Client: A helical phenylalanine lies against three nanobody side chains in this site on the DUF732 domain-containing protein from Roseofilum.

The target is: MNQSVSFDDFLPTLLTPVESQAYQAIGQEQALELGQQTCSALNSGQTLEEHVRNVAQQLVSDGITEEQAQAIGGLSGKVIVAAVATLCPQHTTQLQQLELPLR

The starting nanobody, numbered sequentially along its chain, is: EVQLVESGGGLVQAGGSLRLSCAASGFTLRPLNMYWYRQAPGKEREWVAAINIFGGTTYADSVKGRFTISRDNSKNTVYLQMNSLKPEDTAVYYCNVIAFDEDLNLVRYWGQGTQVTVSS

Here is the predicted structure of the unmutated complex.
């Protein structure tokens, strides 16, 4: 029998080792909450491109080092992809704007 | 209807090579992650290798350096190049993918498997 894939099961499959360390540090509950915020933004009419830009701006505003930004930024991008794929898949066509090979 | 069709299994001498293929068809959207698992007689199915939608690859320790996973998105096909085969690699090898179903749920799909037998 085929088994459905949740956000918590899918997200780790996308991460590099350094992104996985960042994920372990923030935890599953925080990552899921960020994913739900992605879906809320998209459901309210924000484009995926606008949401990605807002997340990136928030990371810059938080004053983290460049090394921290790569791990946290990478994790944030993967959270967005996993959220669209598992929590709000009606928005999956927008993932193609991020050059993901869905077609 | 969704299909995963494995091929490339067979009998090979220790030290030899095989290339497994798994063609995915019938999916509305291209599979996101693709995997190889294997199951030796009397053992639980174990993960062997993964390739995600970003092209990132990971391997079980027992196959690192000997096996290579790759994908061809134009054919919706995942491959497993198996080099330096050992009798311990004898197993049924299963293709597995994460892909959307017709209702846009993200679901894991399994192939029927292909036998690999490595003789000493």
């Amino acid at each position: 029998m085929n088994q459905s894939v949740s956000f918590d099961d899918f997200l780790p499959t996308l991460l590099t080792p350094v992104e996985s360390q960042a994920y372990q540090a923030i935890g599953q509950e925080q990552a899921l909450e960020l994913g739900q915020q992605t879906c809320s933004a998209l459901n309210s009419g924000q484009t995926l491109e606008e949401h990605v830009r807002n997340v990136a701006q928030q990371l810059v505003s938080d004053g983290i080092t460049e090394e921290q930004a790569q791990a946290i930024g990478g994790l944030s991008g993967k959270v967005i992809v996993a959220a669209v794929a598992t929590l709000c898949p009606q928005h999956t066509t927008q993932l193609q704007q991020l050059e993901l090979p869905l077609r | 209807e969704v299909q995963l069709v494995e091929s490339g299994g067979g009998l090979v001498q220790a030290g030899g090579s095989l290339r497994l293929s798994c063609a995915a068809s019938g999916f509305t959207l291209r599979p996101l992650n693709m995997y190889w698992y294997r199951q030796a007689p009397g053992k639980e199915r174990e993960w062997v290798a993964a390739i995600n939608i970003f092209g990132g690859t990971t391997y079980a320790d027992s196959v690192k350096g000997r096996f290579t996973i790759s994908r061809d998105n134009s054919k919706n096909t995942v491959y497993l190049q198996m080099n330096s085969l050992k009798p311990e690699d004898t197993a049924v090898y299963y293709c597995n993918v994460i892909a959307f179903d017709e209702d846009l749920n993200l679901v894991r799909y399994w192939g029927q498997g292909t036998q690999v037998t490595v003789s000493s």

Consultant: That is target F10, met by binder L32, I98 and L106. The structures, and every verdict on whether binding grows, weakens or holds, come from computation rather than measurement.

Client: In the binder's CDR3, I98 touches target V5 and F10, and F100 touches target A85 and T92. What does I98→L/F100→V do?

Consultant: Predicted affinity falls sharply, and the mutant has no reliable pose. Shifted branching at 98 or the missing ring at 100 could spoil the packing, but the two cannot be separated.

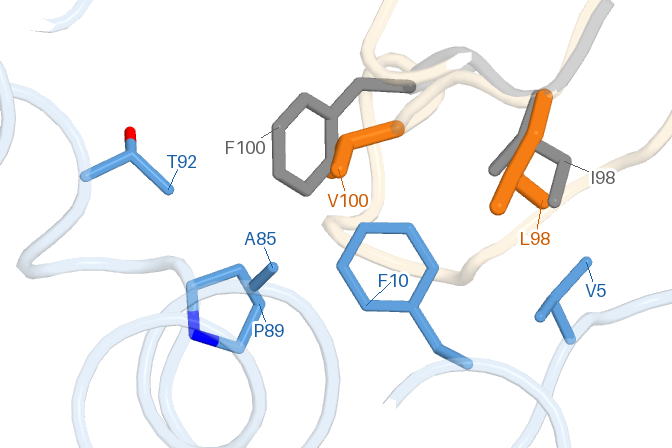
I98→L/F100→V overlaid on the earlier pose, with old side chains gray, new ones orange, and target V5, F10, A85 and T92 blue. These views use one predicted model apiece and draw its polar contacts as dashes; the text follows the consensus of the predictions, so the two can differ.

Client: In CDR1, R30 lies against target P101 and L102 and hydrogen-bonds to the backbone from P101 to R103, while binder L32 meets target F10. How about R30→L/L32→V?

Consultant: The pair is expected to reduce affinity. The new contacts are uncertain, though leucine cannot make arginine's side-chain hydrogen bonds, and valine may fall short of F10.

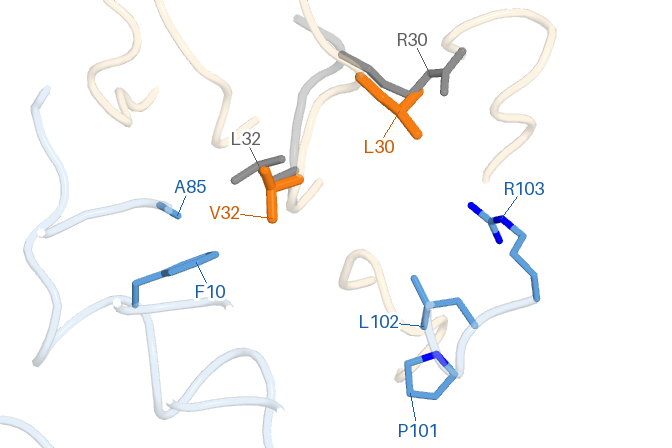
R30→L/L32→V beside target F10, P101, L102 and R103.

Client: And aromatics facing those same partners, R30→Y/L32→Y?

Consultant: Computed binding goes down steeply. With no dependable structure, I can only suggest that one or both rings crowd the site.

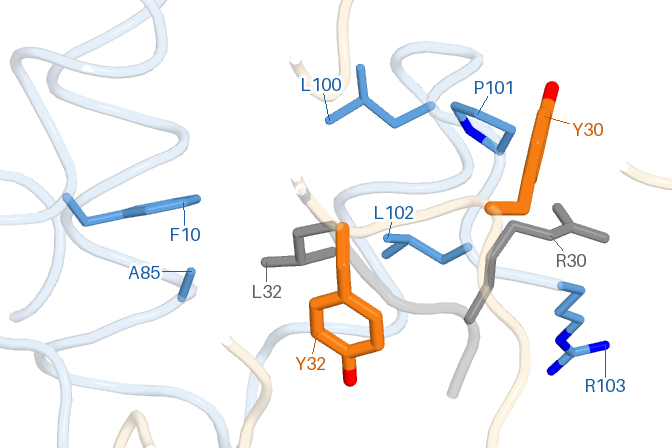
R30→Y/L32→Y overlaid on the earlier pose, near target F10 and L100 to R103.

Client: Binder L29 only grazes target T92 and L102, and binder L104 rests on target P89. What about L29→S/L104→G?

Consultant: The predicted effect is negative, and the binding geometry is unclear. Both substitutions remove nonpolar surface, which may be the cost.

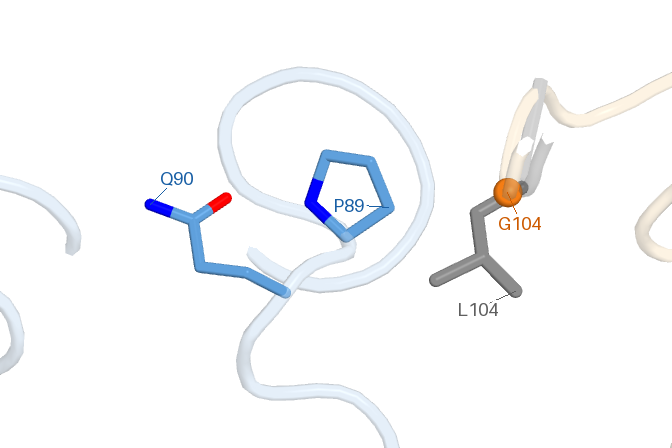
L104→G beside target P89 and Q90.

Client: Binder L106 contacts target V5 and F10 and shares a backbone hydrogen bond with V5. What happens with L106→M?

Consultant: This mutant is expected to be a weaker binder. Its contacts are unresolved, but flexible, unbranched methionine may fill the space less snugly.

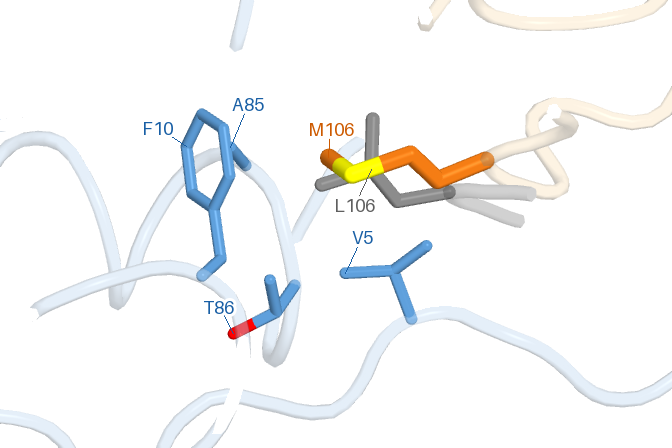
L106→M among target V5, F10, A85 and T86.

Client: Binder N33 hydrogen-bonds to target T13, while N52 in CDR2 bonds to that residue's backbone and touches target L14. What of N33→A/N52→I?

Consultant: Predicted affinity falls. No clear pose emerges, but neither new side chain can hydrogen-bond, so T13 plausibly loses useful partners.

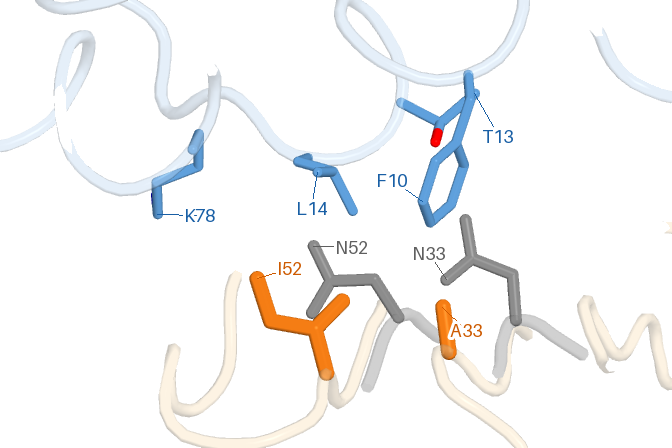
N33→A/N52→I near target T13 and L14.

Client: Back at the leucine against target V5 and F10, how does L106→V fare?

Consultant: It is expected to reduce affinity greatly. The structure is uncertain, but valine is one carbon shorter and may not reach both partners.

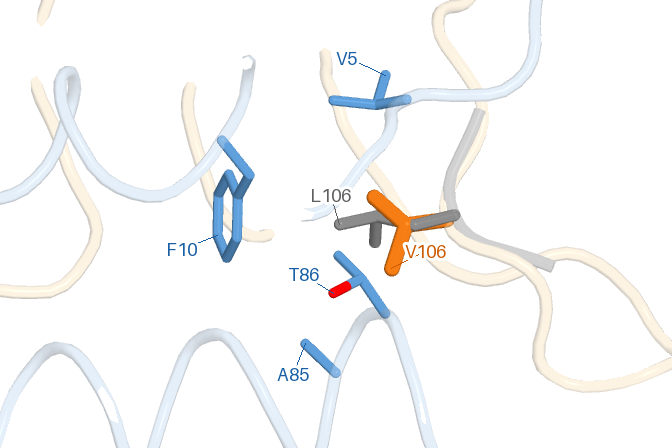
L106→V with target V5, F10, A85 and T86.

Client: What about L104→G alone, at the contact with target P89?

Consultant: Computed binding goes down, with no settled pose, so this substitution is unfavorable even without L29→S. Glycine probably gives up packing on the proline ring and loosens CDR3.

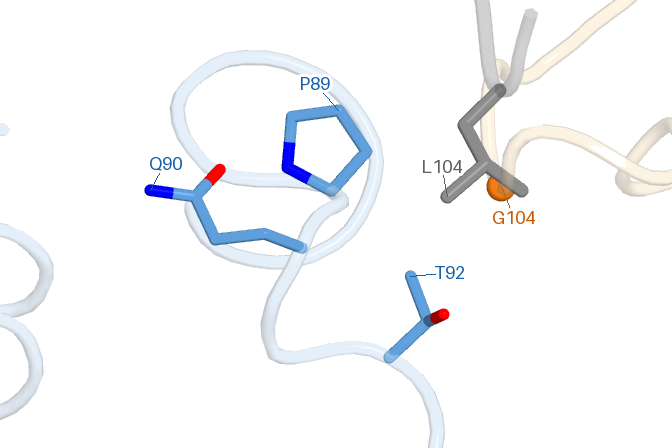
L104→G near target P89, Q90 and T92.

Client: And L106→F, putting a ring beside target V5 and F10?

Consultant: The predicted effect is strongly negative. I cannot place the ring reliably, but it may be too bulky. Being hydrophobic seems insufficient here without the matching shape.

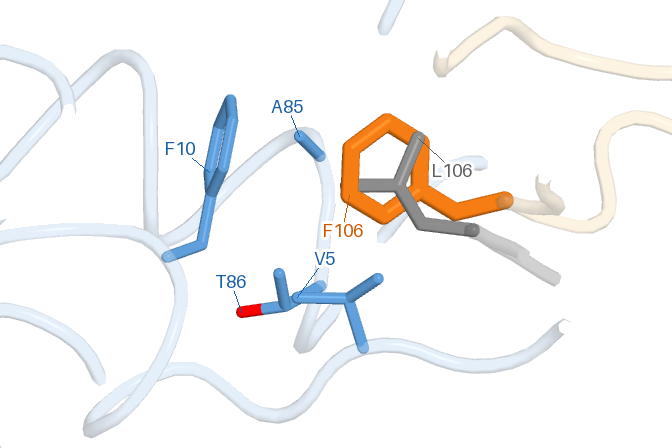
L106→F beside target V5, F10, A85 and T86.

Client: Binder F100 covers target A85 and T92, and binder V107 touches target N2. What does F100→I/V107→T give?

Consultant: A weaker binder is expected, with undetermined contacts. Both mutants lacking the F100 ring lose ground, hinting that its broad face matters, but each carries a second substitution.

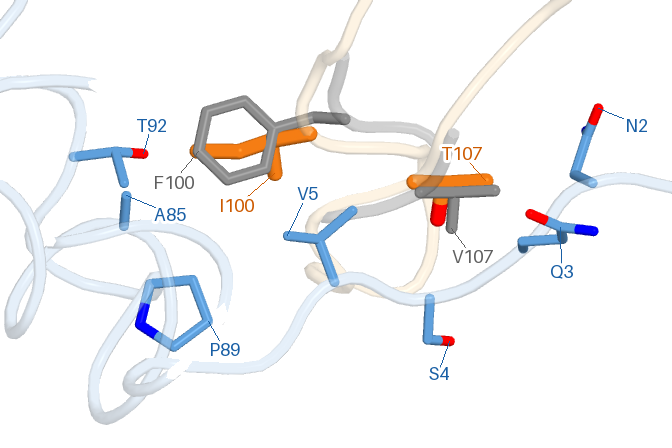
F100→I/V107→T with target N2, A85 and T92.

Client: F54 in CDR2 sits among target L14, K78, V81 and L100. How about F54→R?

Consultant: Predicted affinity falls a long way, and no trustworthy pose remains. Arginine would bring positive charge into a largely nonpolar pocket beside a lysine, a likely mismatch.

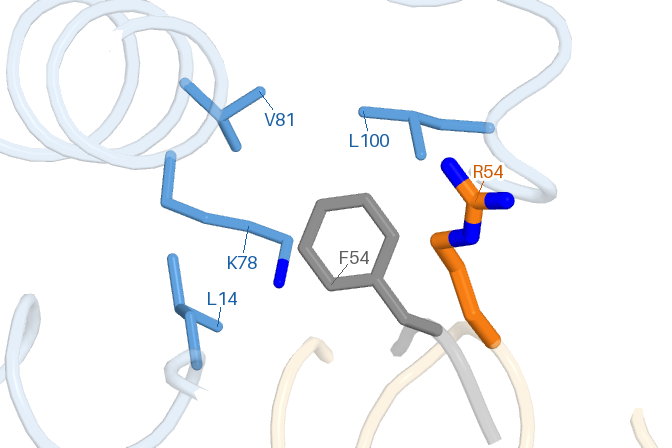
F54→R overlaid on the earlier pose, among target L14, K78, V81 and L100.

Client: Binder L29 skims target T92 and L102, while binder R30 bonds to the target's tail, P101 to R103. What about L29→F/R30→S?

Consultant: This is expected to enhance affinity, and the mutant replaces the starting nanobody as the working design. F29 packs against target T92, while S30 holds no lasting contact. The ring's packing may outweigh the lost hydrogen bonds, though neither substitution can take the credit alone.

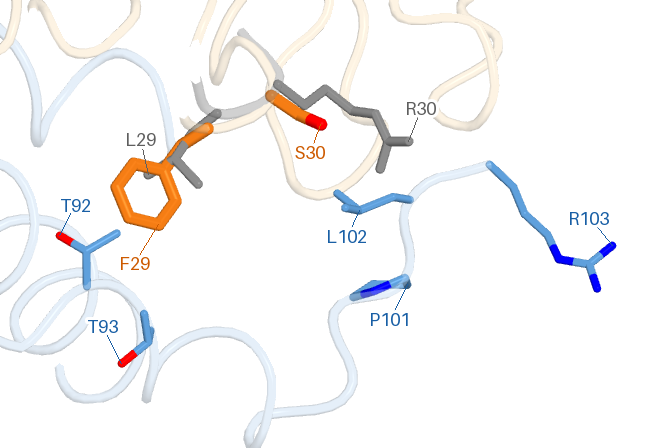
L29→F/R30→S near target T92, T93 and P101 to R103.

Client: On that background, what does N33→Y/L104→F do to the partners of target T13 and P89?

Consultant: Computed binding goes down heavily, leaving the contacts unknown. Tyrosine may disrupt the T13 hydrogen bond, or either ring may be too large.

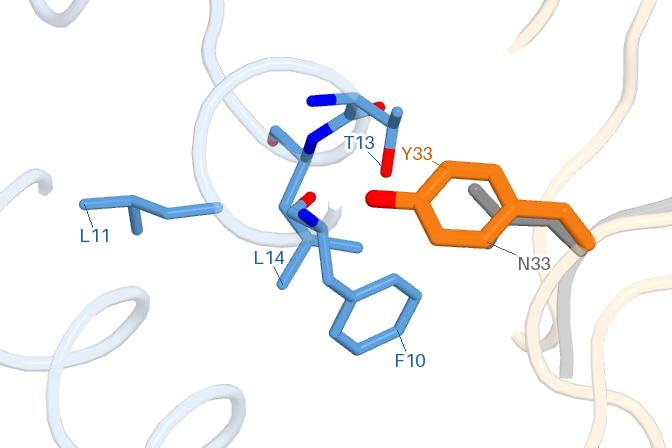
N33→Y overlaid on the earlier pose, near target F10, L11, T13 and L14.

Client: T57 in CDR2 has no stable contact with the target. What comes of T57→I?

Consultant: Predicted affinity rises, and I57 joins the working design. It makes no stable contact either. Elsewhere, binder S30 gains a backbone hydrogen bond with target L102, and binder I53 loses touch with target L14. The effect may be indirect, as these contacts do not clearly explain it.

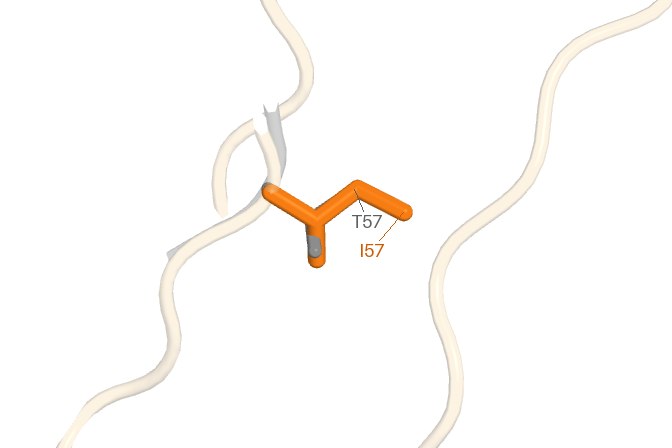
T57→I, with no target residue close enough to draw.

Client: Binder F29 now touches target T92, T93, L102 and R103, and binder S30 both touches and bonds to L102. What about F29→V/S30→M?

Consultant: The predicted effect is negative. V29 has no persistent contact, while M30 lies on target P101 and L102. Binder I53 regains target L14, and framework N73 loses target P101. Losing the ring's reach is a plausible cause, though methionine may contribute.

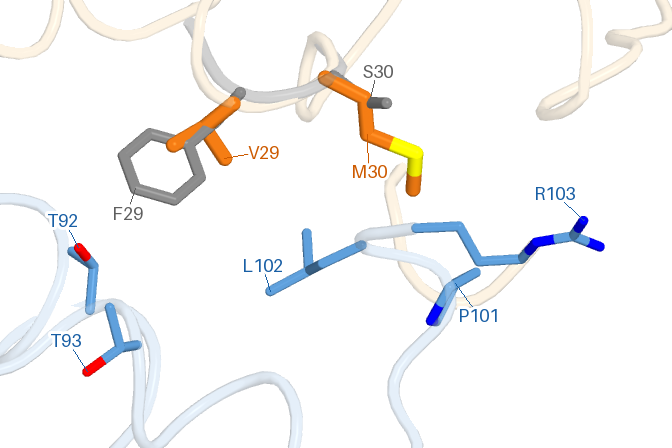
F29→V/S30→M beside target T92, T93 and P101 to R103.

Client: What if L106→R replaces the leucine lying on target V5 and F10?

Consultant: That is expected to be a far weaker binder, with no credible pose. Burying a charge against those hydrophobic residues is probably costly.

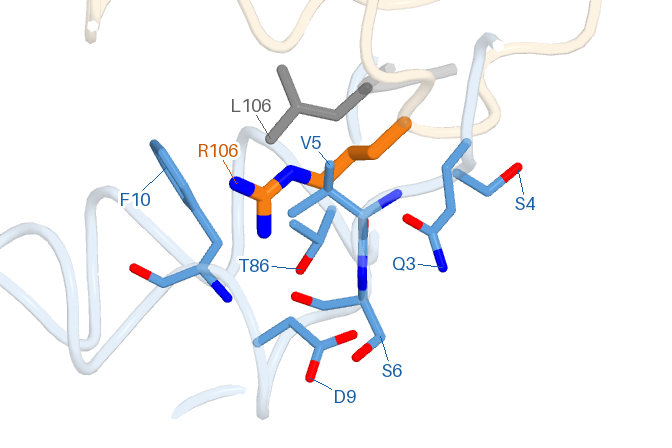
L106→R overlaid on the earlier pose, near target V5, D9 and F10.

Client: And L104→V, where the leucine meets target P89?

Consultant: Predicted affinity is essentially unchanged, so the working design keeps L104. V104 touches target P89 and T92, while binder F29 loses T92. A smaller branched side chain apparently suffices here.

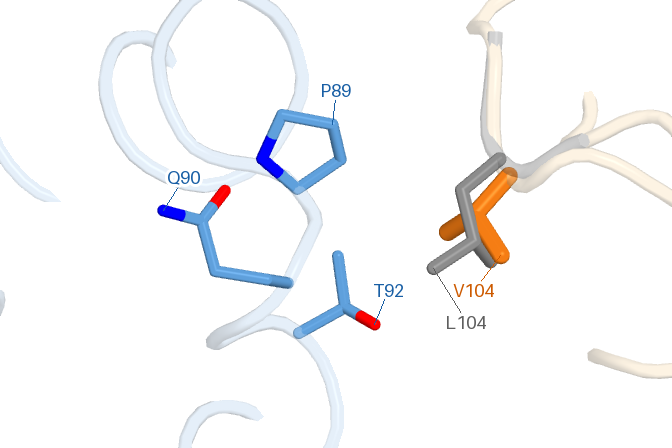
L104→V with target P89, Q90 and T92.

Client: Binder S30 nestles against target L102, backbone bonded to backbone. What does S30→F do?

Consultant: Computed binding goes down. F30 merely brushes target Q96, and binder F29 gains Q96 but loses target R103. Binder L32 and N73 lose target L102 and P101, respectively. The ring seems to displace the target's tail.

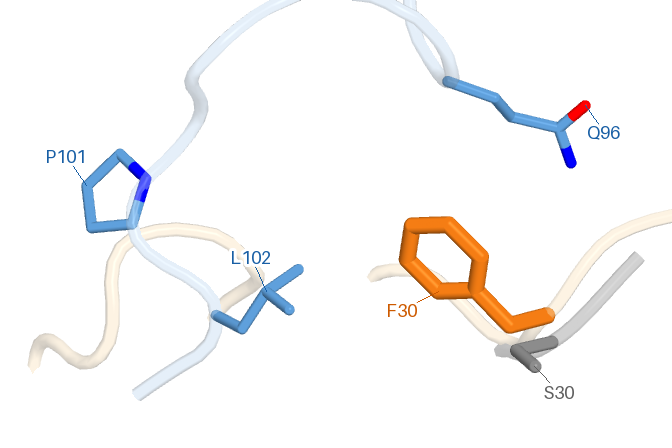
S30→F near target Q96, P101 and L102.

Client: Which design comes out best overall?

Consultant: The one carrying L29→F/R30→S/T57→I. Its predicted affinity is far above that of the start, with moderate confidence in the modelled interface.

Its sequence is: EVQLVESGGGLVQAGGSLRLSCAASGFTFSPLNMYWYRQAPGKEREWVAAINIFGGITYADSVKGRFTISRDNSKNTVYLQMNSLKPEDTAVYYCNVIAFDEDLNLVRYWGQGTQVTVSS

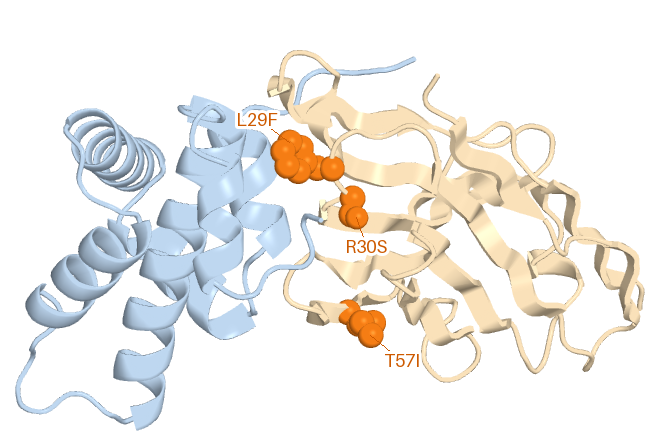
The whole final complex, target pale blue and binder pale orange, with L29→F/R30→S/T57→I as orange spheres.

Client: So what does this target want from a binder?

Consultant: The predictions favor closely fitted hydrophobic side chains. Binder L32, I98 and L106 surround target F10, and at 106 leucine beats methionine, valine, phenylalanine and arginine. Binder F54 occupies the pocket by target L14 and V81, and F100 covers target A85 and T92. Position 104 takes leucine or valine against target P89.

In CDR1, they favor an aromatic at 29 paired with a small residue at 30, beside the target's tail, and away from the interface they prefer isoleucine to threonine at 57. They also retain the hydrogen bonds from binder N33 and N52 to target T13, and the backbone pairing of binder L106 and R108 with target V5 and Q3. They disfavor arginine at 54 or 106, glycine at 104 and a bulky ring at 30.